Biochemist: What surface does this 72-residue minibinder cover on its target, a putative HTH-type transcriptional regulator from Actinomycetes?

Target: MAEEQAPEPTGDKLLKVLTALGNPHRMRIVAALTVRRNYVSALAREIGMGRPLLHMHLKLLEGAGLVVGSLEVADDGKTVKYFEMAPFRYELTPEAIHEAVRTLTDTREGRAKADGAKDTTDAADATDTTDTTKEESK

Starting binder: SEIFVEMLKEILQEFKEEGWEPTREELRQIFPLMKEYLRIFYGMSEEELEKIMSEEDYEEYIDEYFEEEENQ

Predicted complex (target, then binder):
Amino acid sequence: MAEEQAPEPTGDKLLKVLTALGNPHRMRIVAALTVRRNYVSALAREIGMGRPLLHMHLKLLEGAGLVVGSLEVADDGKTVKYFEMAPFRYELTPEAIHEAVRTLTDTREGRAKADGAKDTTDAADATDTTDTTKEESK
Amino acid sequence: SEIFVEMLKEILQEFKEEGWEPTREELRQIFPLMKEYLRIFYGMSEEELEKIMSEEDYEEYIDEYFEEEENQ
Repeated sequence: MAEEQAPEPTGDKLLKVLTALGNPHRMRIVAALTVRRNYVSALAREIGMGRPLLHMHLKLLEGAGLVVGSLEVADDGKTVKYFEMAPFRYELTPEAIHEAVRTLTDTREGRAKADGAKDTTDAADATDTTDTTKEESK
Repeated sequence: SEIFVEMLKEILQEFKEEGWEPTREELRQIFPLMKEYLRIFYGMSEEELEKIMSEEDYEEYIDEYFEEEENQ
């Protein structure tokens, strides 16, 4: 019984966490919130991101349980959204993935075009690479 | 589906409470992320997302949100 007390997530939970963290903007947001908790407006300025985009990235992180948001009333009566890191720890090893697949129920067809893990590499290359800089889009 | 519109309304209400408004381009930029949220947490396929809110439907919503621009 003691050997079964390892805190392992379900495959579906692990997939949601990996998907939420699998983005450079969200990784930077986590890094910033690890240093200190913050308001969305201040975090947007720190990261150099527009507030609507930051709001959505935070919503994705919050949905996966990686950050916790709260509404606070500032001195001027305005409501501000405040975020901090939720405590989490995930071991990302081949053995952890092998075990997680046993409880994975996500079989949605979206992985073939929009979501597929193999396309993550292609998406990163396609969106960020202007490596063919000889052909500027002007 | 009203879940997409309710999510967007919540986001817009937060902006209004902080006293600023997004641009059209900013609203366009969040559209893929709103779809990603529904895909991840509501299990929607790309086909289901298109039925709920196509890009054209979203552009119409943006136009209605910026109704003041139509009056100019």

Structural biologist: Mainly the target helix from Arg51 to Ala64, plus nearby Lys16, Thr19 and Arg26. All structures and binding effects here are computed, with no experimental test. Each step is compared with the reference, the best design so far.

Biochemist: Will E17I+F41I let the binder engage the target more strongly?

Structural biologist: No, about as strongly, by prediction. Binder Ile41 keeps target Gly63 and Ala64 but loses Lys16 and Leu60. Binder Ile40 picks up that leucine, perhaps compensating, while position 17 stays peripheral.

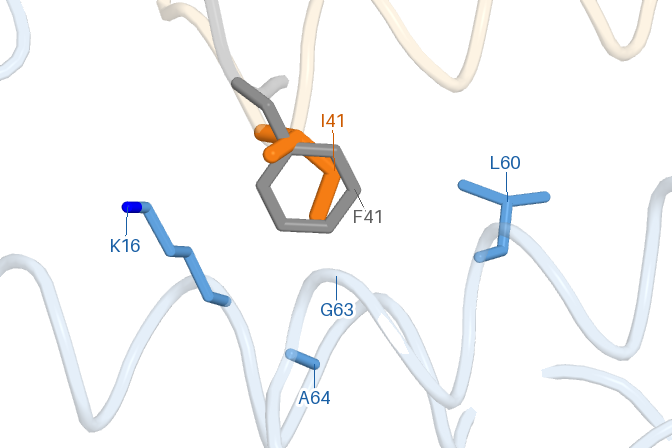
F41I, old side chain gray and new orange, with target Lys16, Leu60, Gly63 and Ala64 in blue. Dashes in these pictures mark polar contacts in a single prediction; a bond that most other predictions lack is treated as absent in the text.

Biochemist: Does E26F+R39H leave binding unchanged?

Structural biologist: No, predicted binding drops sharply. Binder Phe26 adds target Leu53 to its Pro52 contact, but binder Trp20, Ile30 and Met34 lose contacts. The ring may disturb packing, though position 39, without steady contact, could also matter.

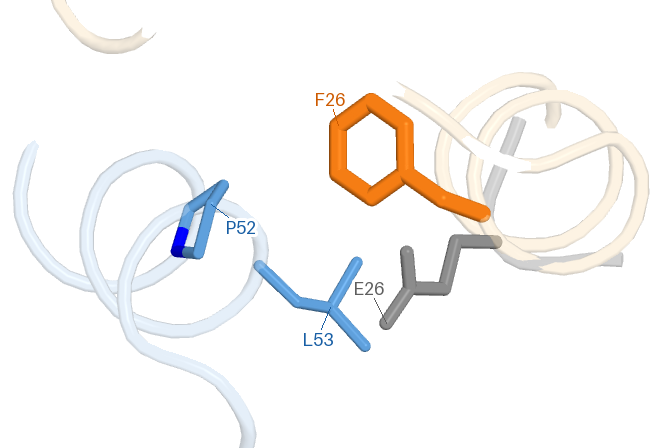
E26F with target Pro52 and Leu53.

Biochemist: Does M7F+E55K tighten or loosen the modelled complex?

Structural biologist: It tightens it, and this becomes the reference. Binder Phe7 keeps target Lys59 but loses Met56, while binder Glu10 and Glu14 gain salt bridges to that lysine. Binder position 55 makes no steady contact, yet neither edit can be credited alone.

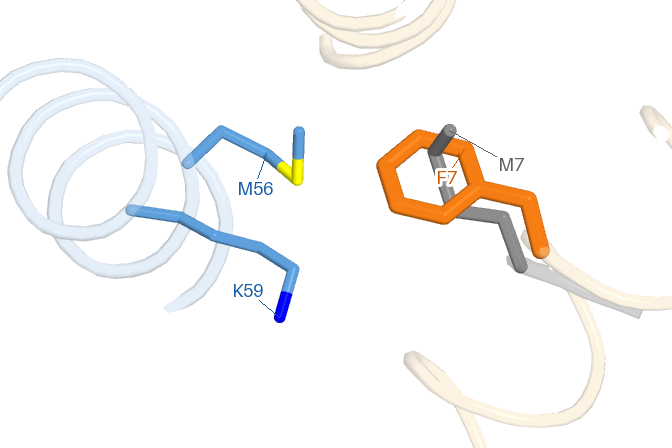
M7F with target Met56 and Lys59.

Biochemist: Suppose E26Q+F41Y were present. Would this be a poorer binder?

Structural biologist: No, it is predicted to be about as good. Binder Gln26 still meets target Pro52. Binder Tyr41 retains the ring contacts and hydrogen-bonds to the target backbone at Leu60 and Ala64, in a shifted pose with no evident benefit.

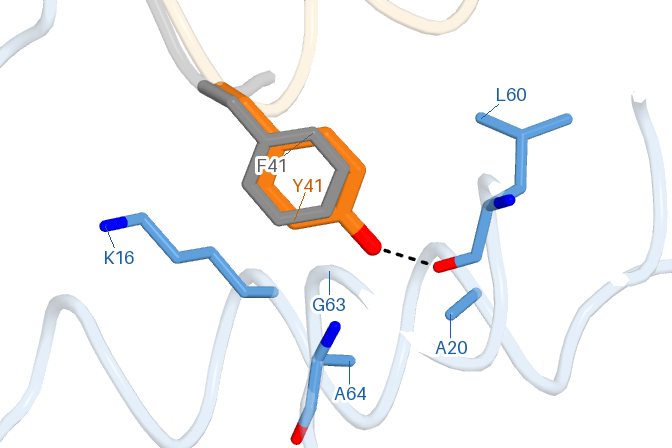
F41Y with target Lys16, Leu60, Gly63 and Ala64.

Biochemist: How does E18R+I30L affect the favourability of binding?

Structural biologist: It is essentially unaffected in the model. Binder Arg18 gains a hydrogen bond to target His55, and binder Leu30 trades target Pro52 for Leu53, keeping Met56. The pose shifts, and lost contacts with target Lys59 may offset the gains.

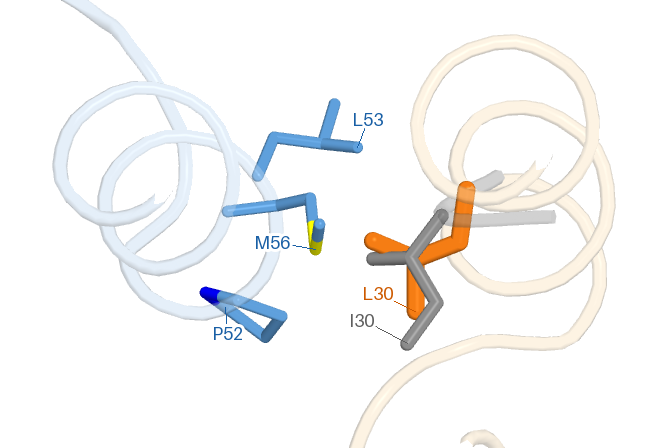
I30L with target Pro52, Leu53 and Met56.

Biochemist: Your verdict on F15V+I30E: help, hindrance or neither?

Structural biologist: A major predicted hindrance, with no reliable placement of the binder. In the reference, its Phe15 meets target His55, and its Ile30 covers target Pro52 and Met56. Shrinking one and charging the other plausibly spoils that packing.

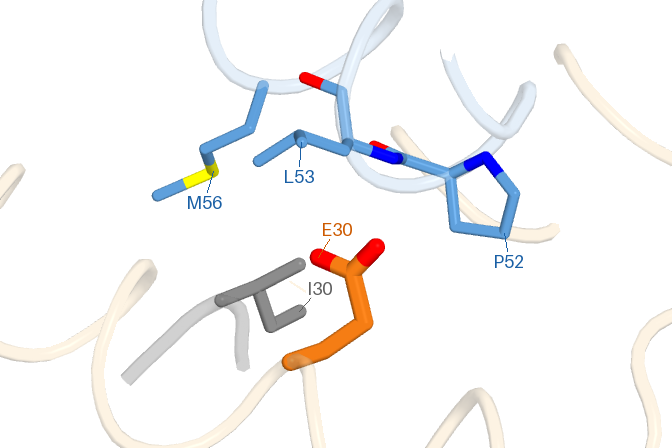
I30E with target Pro52, Leu53 and Met56.

Biochemist: Will E18D+F41V strengthen engagement?

Structural biologist: No, it is expected to be far weaker. The pose shifts, and binder Val41 reaches only target Gly63, losing Lys16, Leu60 and Ala64. Valine may be too small, although the binder's peripheral Asp18 could contribute.

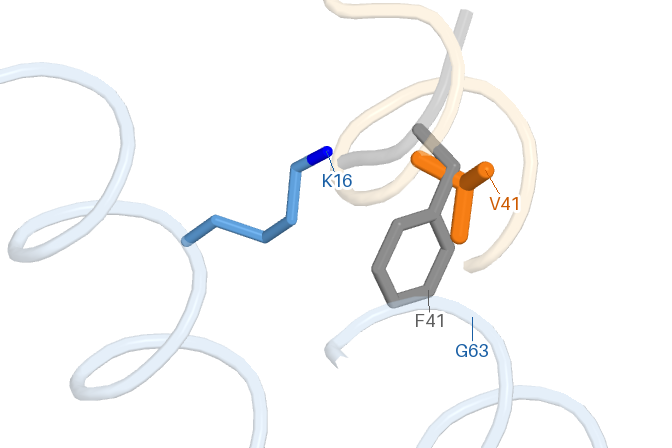
F41V with target Lys16 and Gly63.

Biochemist: Is binding unchanged by Q29N+E36D?

Structural biologist: Yes, roughly, in the prediction. In a shifted pose, binder Asn29 withdraws from target Leu53, and binder Asp36 keeps target Leu60 but loses the Arg26 salt bridge. That bridge appears dispensable.

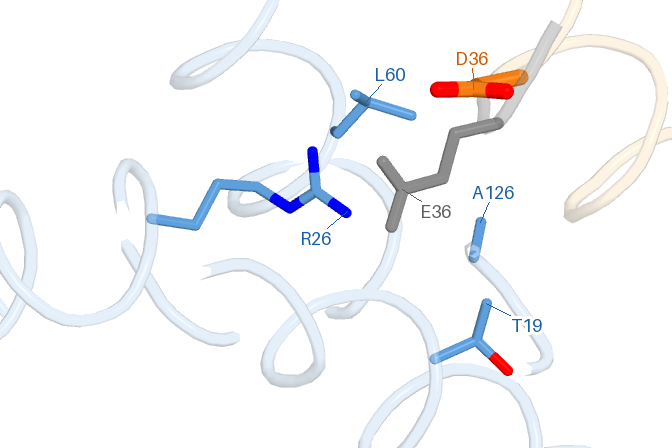
E36D with target Thr19, Arg26 and Leu60.

Biochemist: Does E26L+L33R tighten or loosen the modelled complex?

Structural biologist: It loosens it greatly. Binder Leu26 keeps target Pro52. Binder Arg33 still meets target Met56 and His57 but brings positive charge near Arg26, so repulsion is a plausible cause.

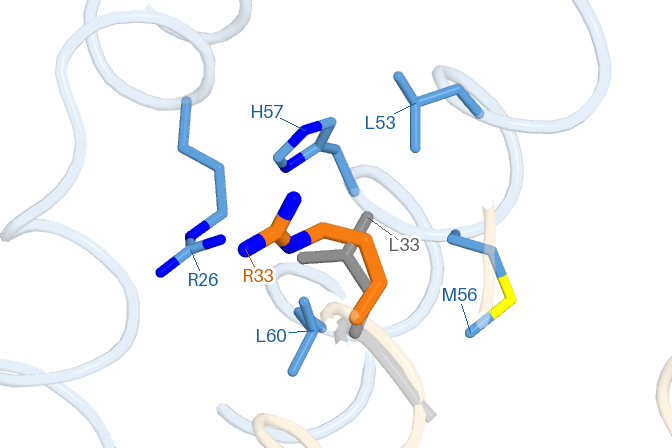
L33R with target Arg26, Leu53, Met56 and His57.

Biochemist: Would P22V+S45T make a poorer binder?

Structural biologist: No, a better one by prediction, and the new reference. Binder Val22 gains target Pro52, while binder Thr45 settles against target Arg108, which serine only grazes. The pose shifts, moving binder Trp20 from target Pro52 to Val40 and His55. Better loop packing may explain the gain.

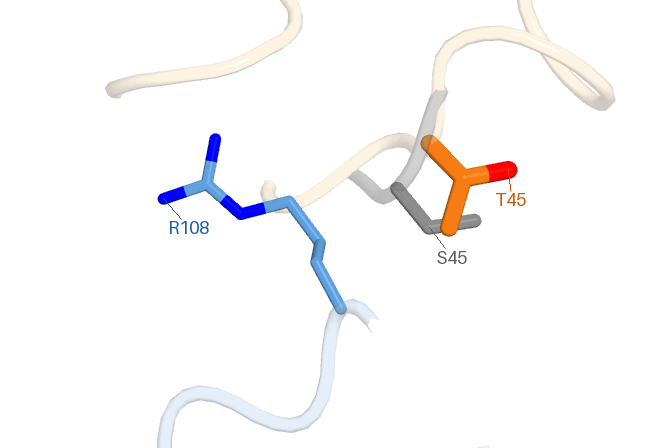
S45T with target Arg108.

Biochemist: What does E10I+M44I do to the favourability of binding?

Structural biologist: Computed favourability stays about level. Binder position 10 loses its salt bridge to target Lys59, and position 44 its glancing contact with target Arg108. Neither seems essential.

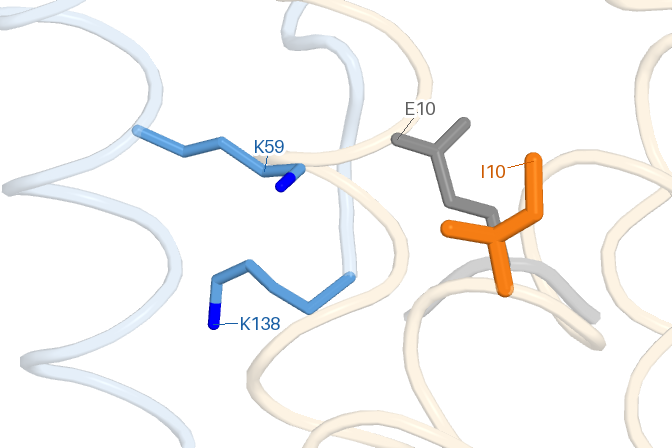
E10I with target Lys59 and Lys138.

Biochemist: Is F7Y+R39K a help, a hindrance or neither?

Structural biologist: A predicted hindrance. Binder Phe7 lies against target Met56 and Lys59 in the current reference, whereas tyrosine only skims them, perhaps because its hydroxyl resists burial. Binder position 39 also loses a faint contact with target Thr19.

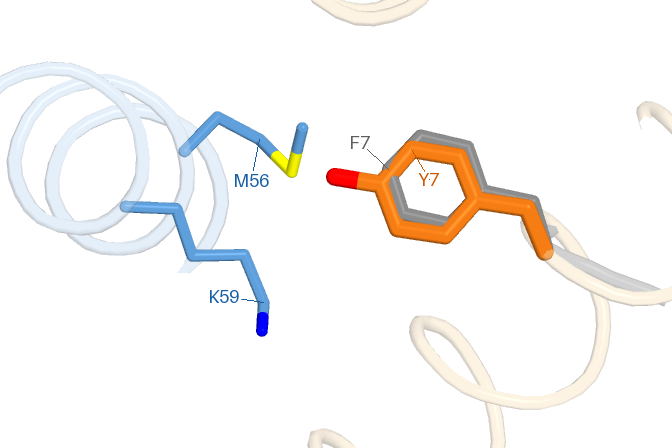
F7Y with target Met56 and Lys59.

Biochemist: Will E36Y+F41Q make the binder hold on more strongly?

Structural biologist: No, less strongly in the model. The pose shifts, and binder Tyr36 exchanges the bridge to target Arg26 for Thr19 contact and a hydrogen bond to Ala20's backbone. Binder Gln41 merely brushes target Gly63, so lost nonpolar packing may be the cost.

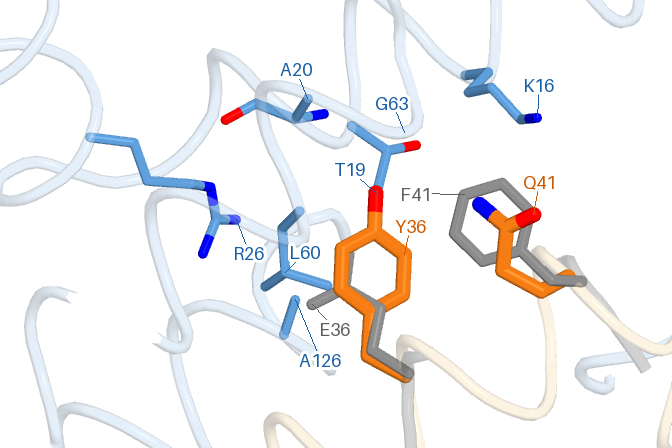
E36Y+F41Q with target Thr19, Ala20, Arg26, Leu60 and Gly63.

Biochemist: Does W20Y+I40Y leave binding as it is?

Structural biologist: No, predicted binding falls steeply. Binder Tyr20 loses target Val40 and His55 while gaining Pro52, and binder Tyr40 loses target Lys16. Either could be responsible, and a new salt bridge from binder Glu18 to target Arg51 brings no rescue.

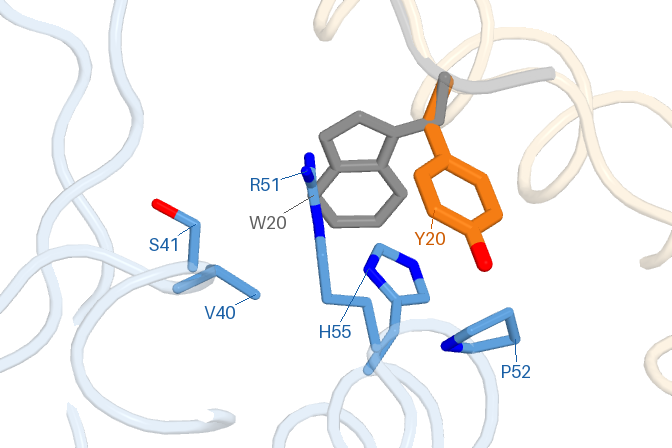
W20Y with target Val40, Arg51, Pro52 and His55.

Biochemist: Is the modelled complex tighter or looser with F7Q+Y37K?

Structural biologist: Looser. Binder Gln7 gives up target Met56 and Lys59. Binder Lys37 puts a like charge beside that lysine, in place of a ring resting against it. Lost packing and repulsion may both contribute.

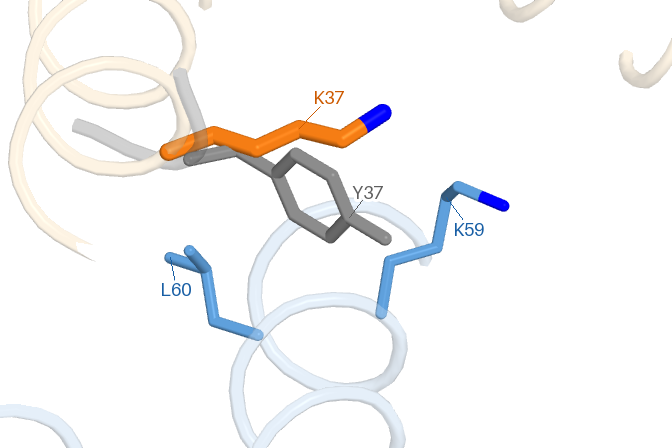
Y37K with target Lys59 and Leu60.

Biochemist: Suppose the binder carried F7D+Y42A. Would it be poorer?

Structural biologist: Yes, by prediction. Binder Asp7 loses target Met56 and, despite opposite charge, Lys59, and binder Glu14 loses its salt bridge too. Binder position 42 has no steady target contact either way, so any effect there is probably indirect.

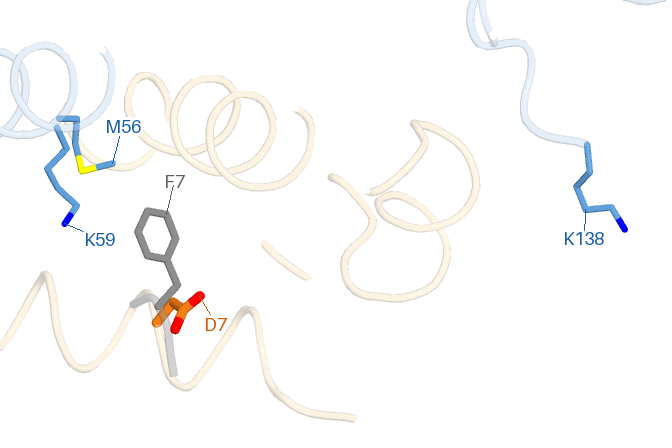
F7D with target Met56 and Lys59.

Biochemist: How does the favourability of binding respond to Q29T+I40Y?

Structural biologist: It goes far down in the model. Binder Thr29 sits more firmly against target Leu53, while binder Tyr40 swaps target Lys16 for Leu60. These contacts hardly explain the drop, but both steps containing I40Y fare badly, casting suspicion on it.

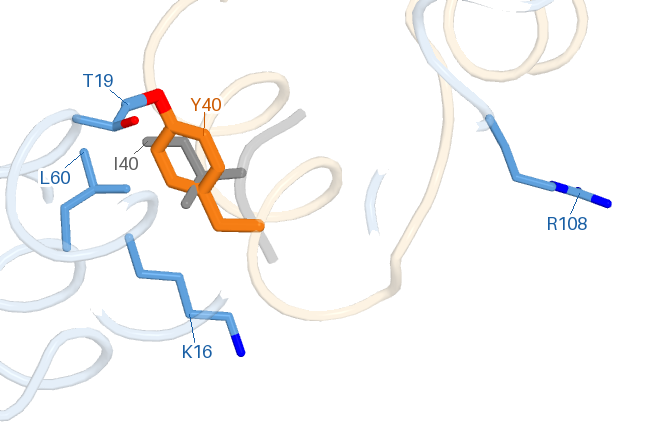
I40Y with target Lys16, Thr19 and Leu60.

Biochemist: And your verdict on L33Q+F41Y: help, hindrance or neither?

Structural biologist: Neither, really, as predicted. Binder Gln33 preserves leucine's contacts with target Leu53, Met56, His57 and Leu60, and binder Tyr41 again adds hydrogen bonds to the target backbone. Neutral glutamine seems tolerated, at least alongside that tyrosine.

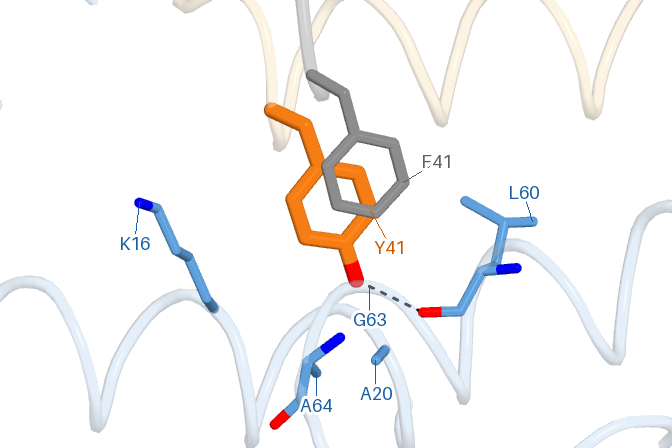
F41Y with target Lys16, Leu60, Gly63 and Ala64.

Biochemist: Which design is best overall?

Structural biologist: The one carrying M7F+P22V+S45T+E55K, which has a confidently modelled interface and is predicted to bind better than the start.

Final binder: SEIFVEFLKEILQEFKEEGWEVTREELRQIFPLMKEYLRIFYGMTEEELEKIMSKEDYEEYIDEYFEEEENQ

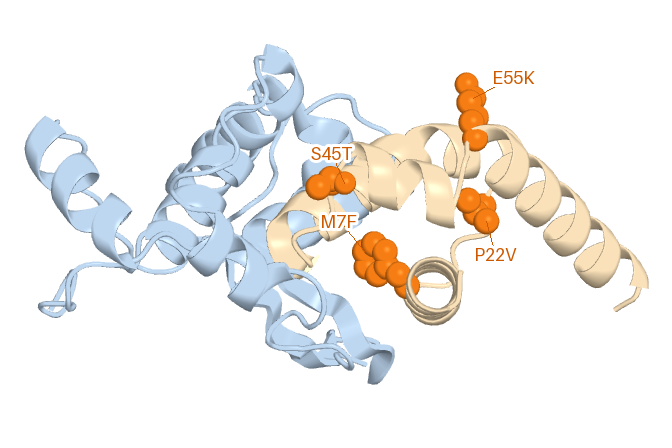
The final complex, target pale blue and binder pale orange, with changed side chains as orange spheres.

Biochemist: So what does this target want from a binder?

Structural biologist: The predictions favor well-fitted nonpolar cover over target Pro52, Met56 and Leu60, supplied by binder Ile11, Phe15, Ile30, Leu33, Met34 and Tyr37. Around that core, they favor a binder with phenylalanine at 7, tryptophan at 20, isoleucine at 40, and the small branched pair Val22 and Thr45 in its loops. Binder position 41 accepts phenylalanine, tyrosine or isoleucine, whereas designs with valine or glutamine there fare worse.

Since the edits come in pairs, individual preferences are inferences. Still, the predictions favor avoiding positive charge near target Arg26 and Lys59, and, on the binder, negative charge at 30, polar groups at 7 and tyrosine at 40. The salt bridges from binder Glu10 and Glu36 each look expendable, and extra hydrogen bonds bring no clear gain, so preserving the packing comes first.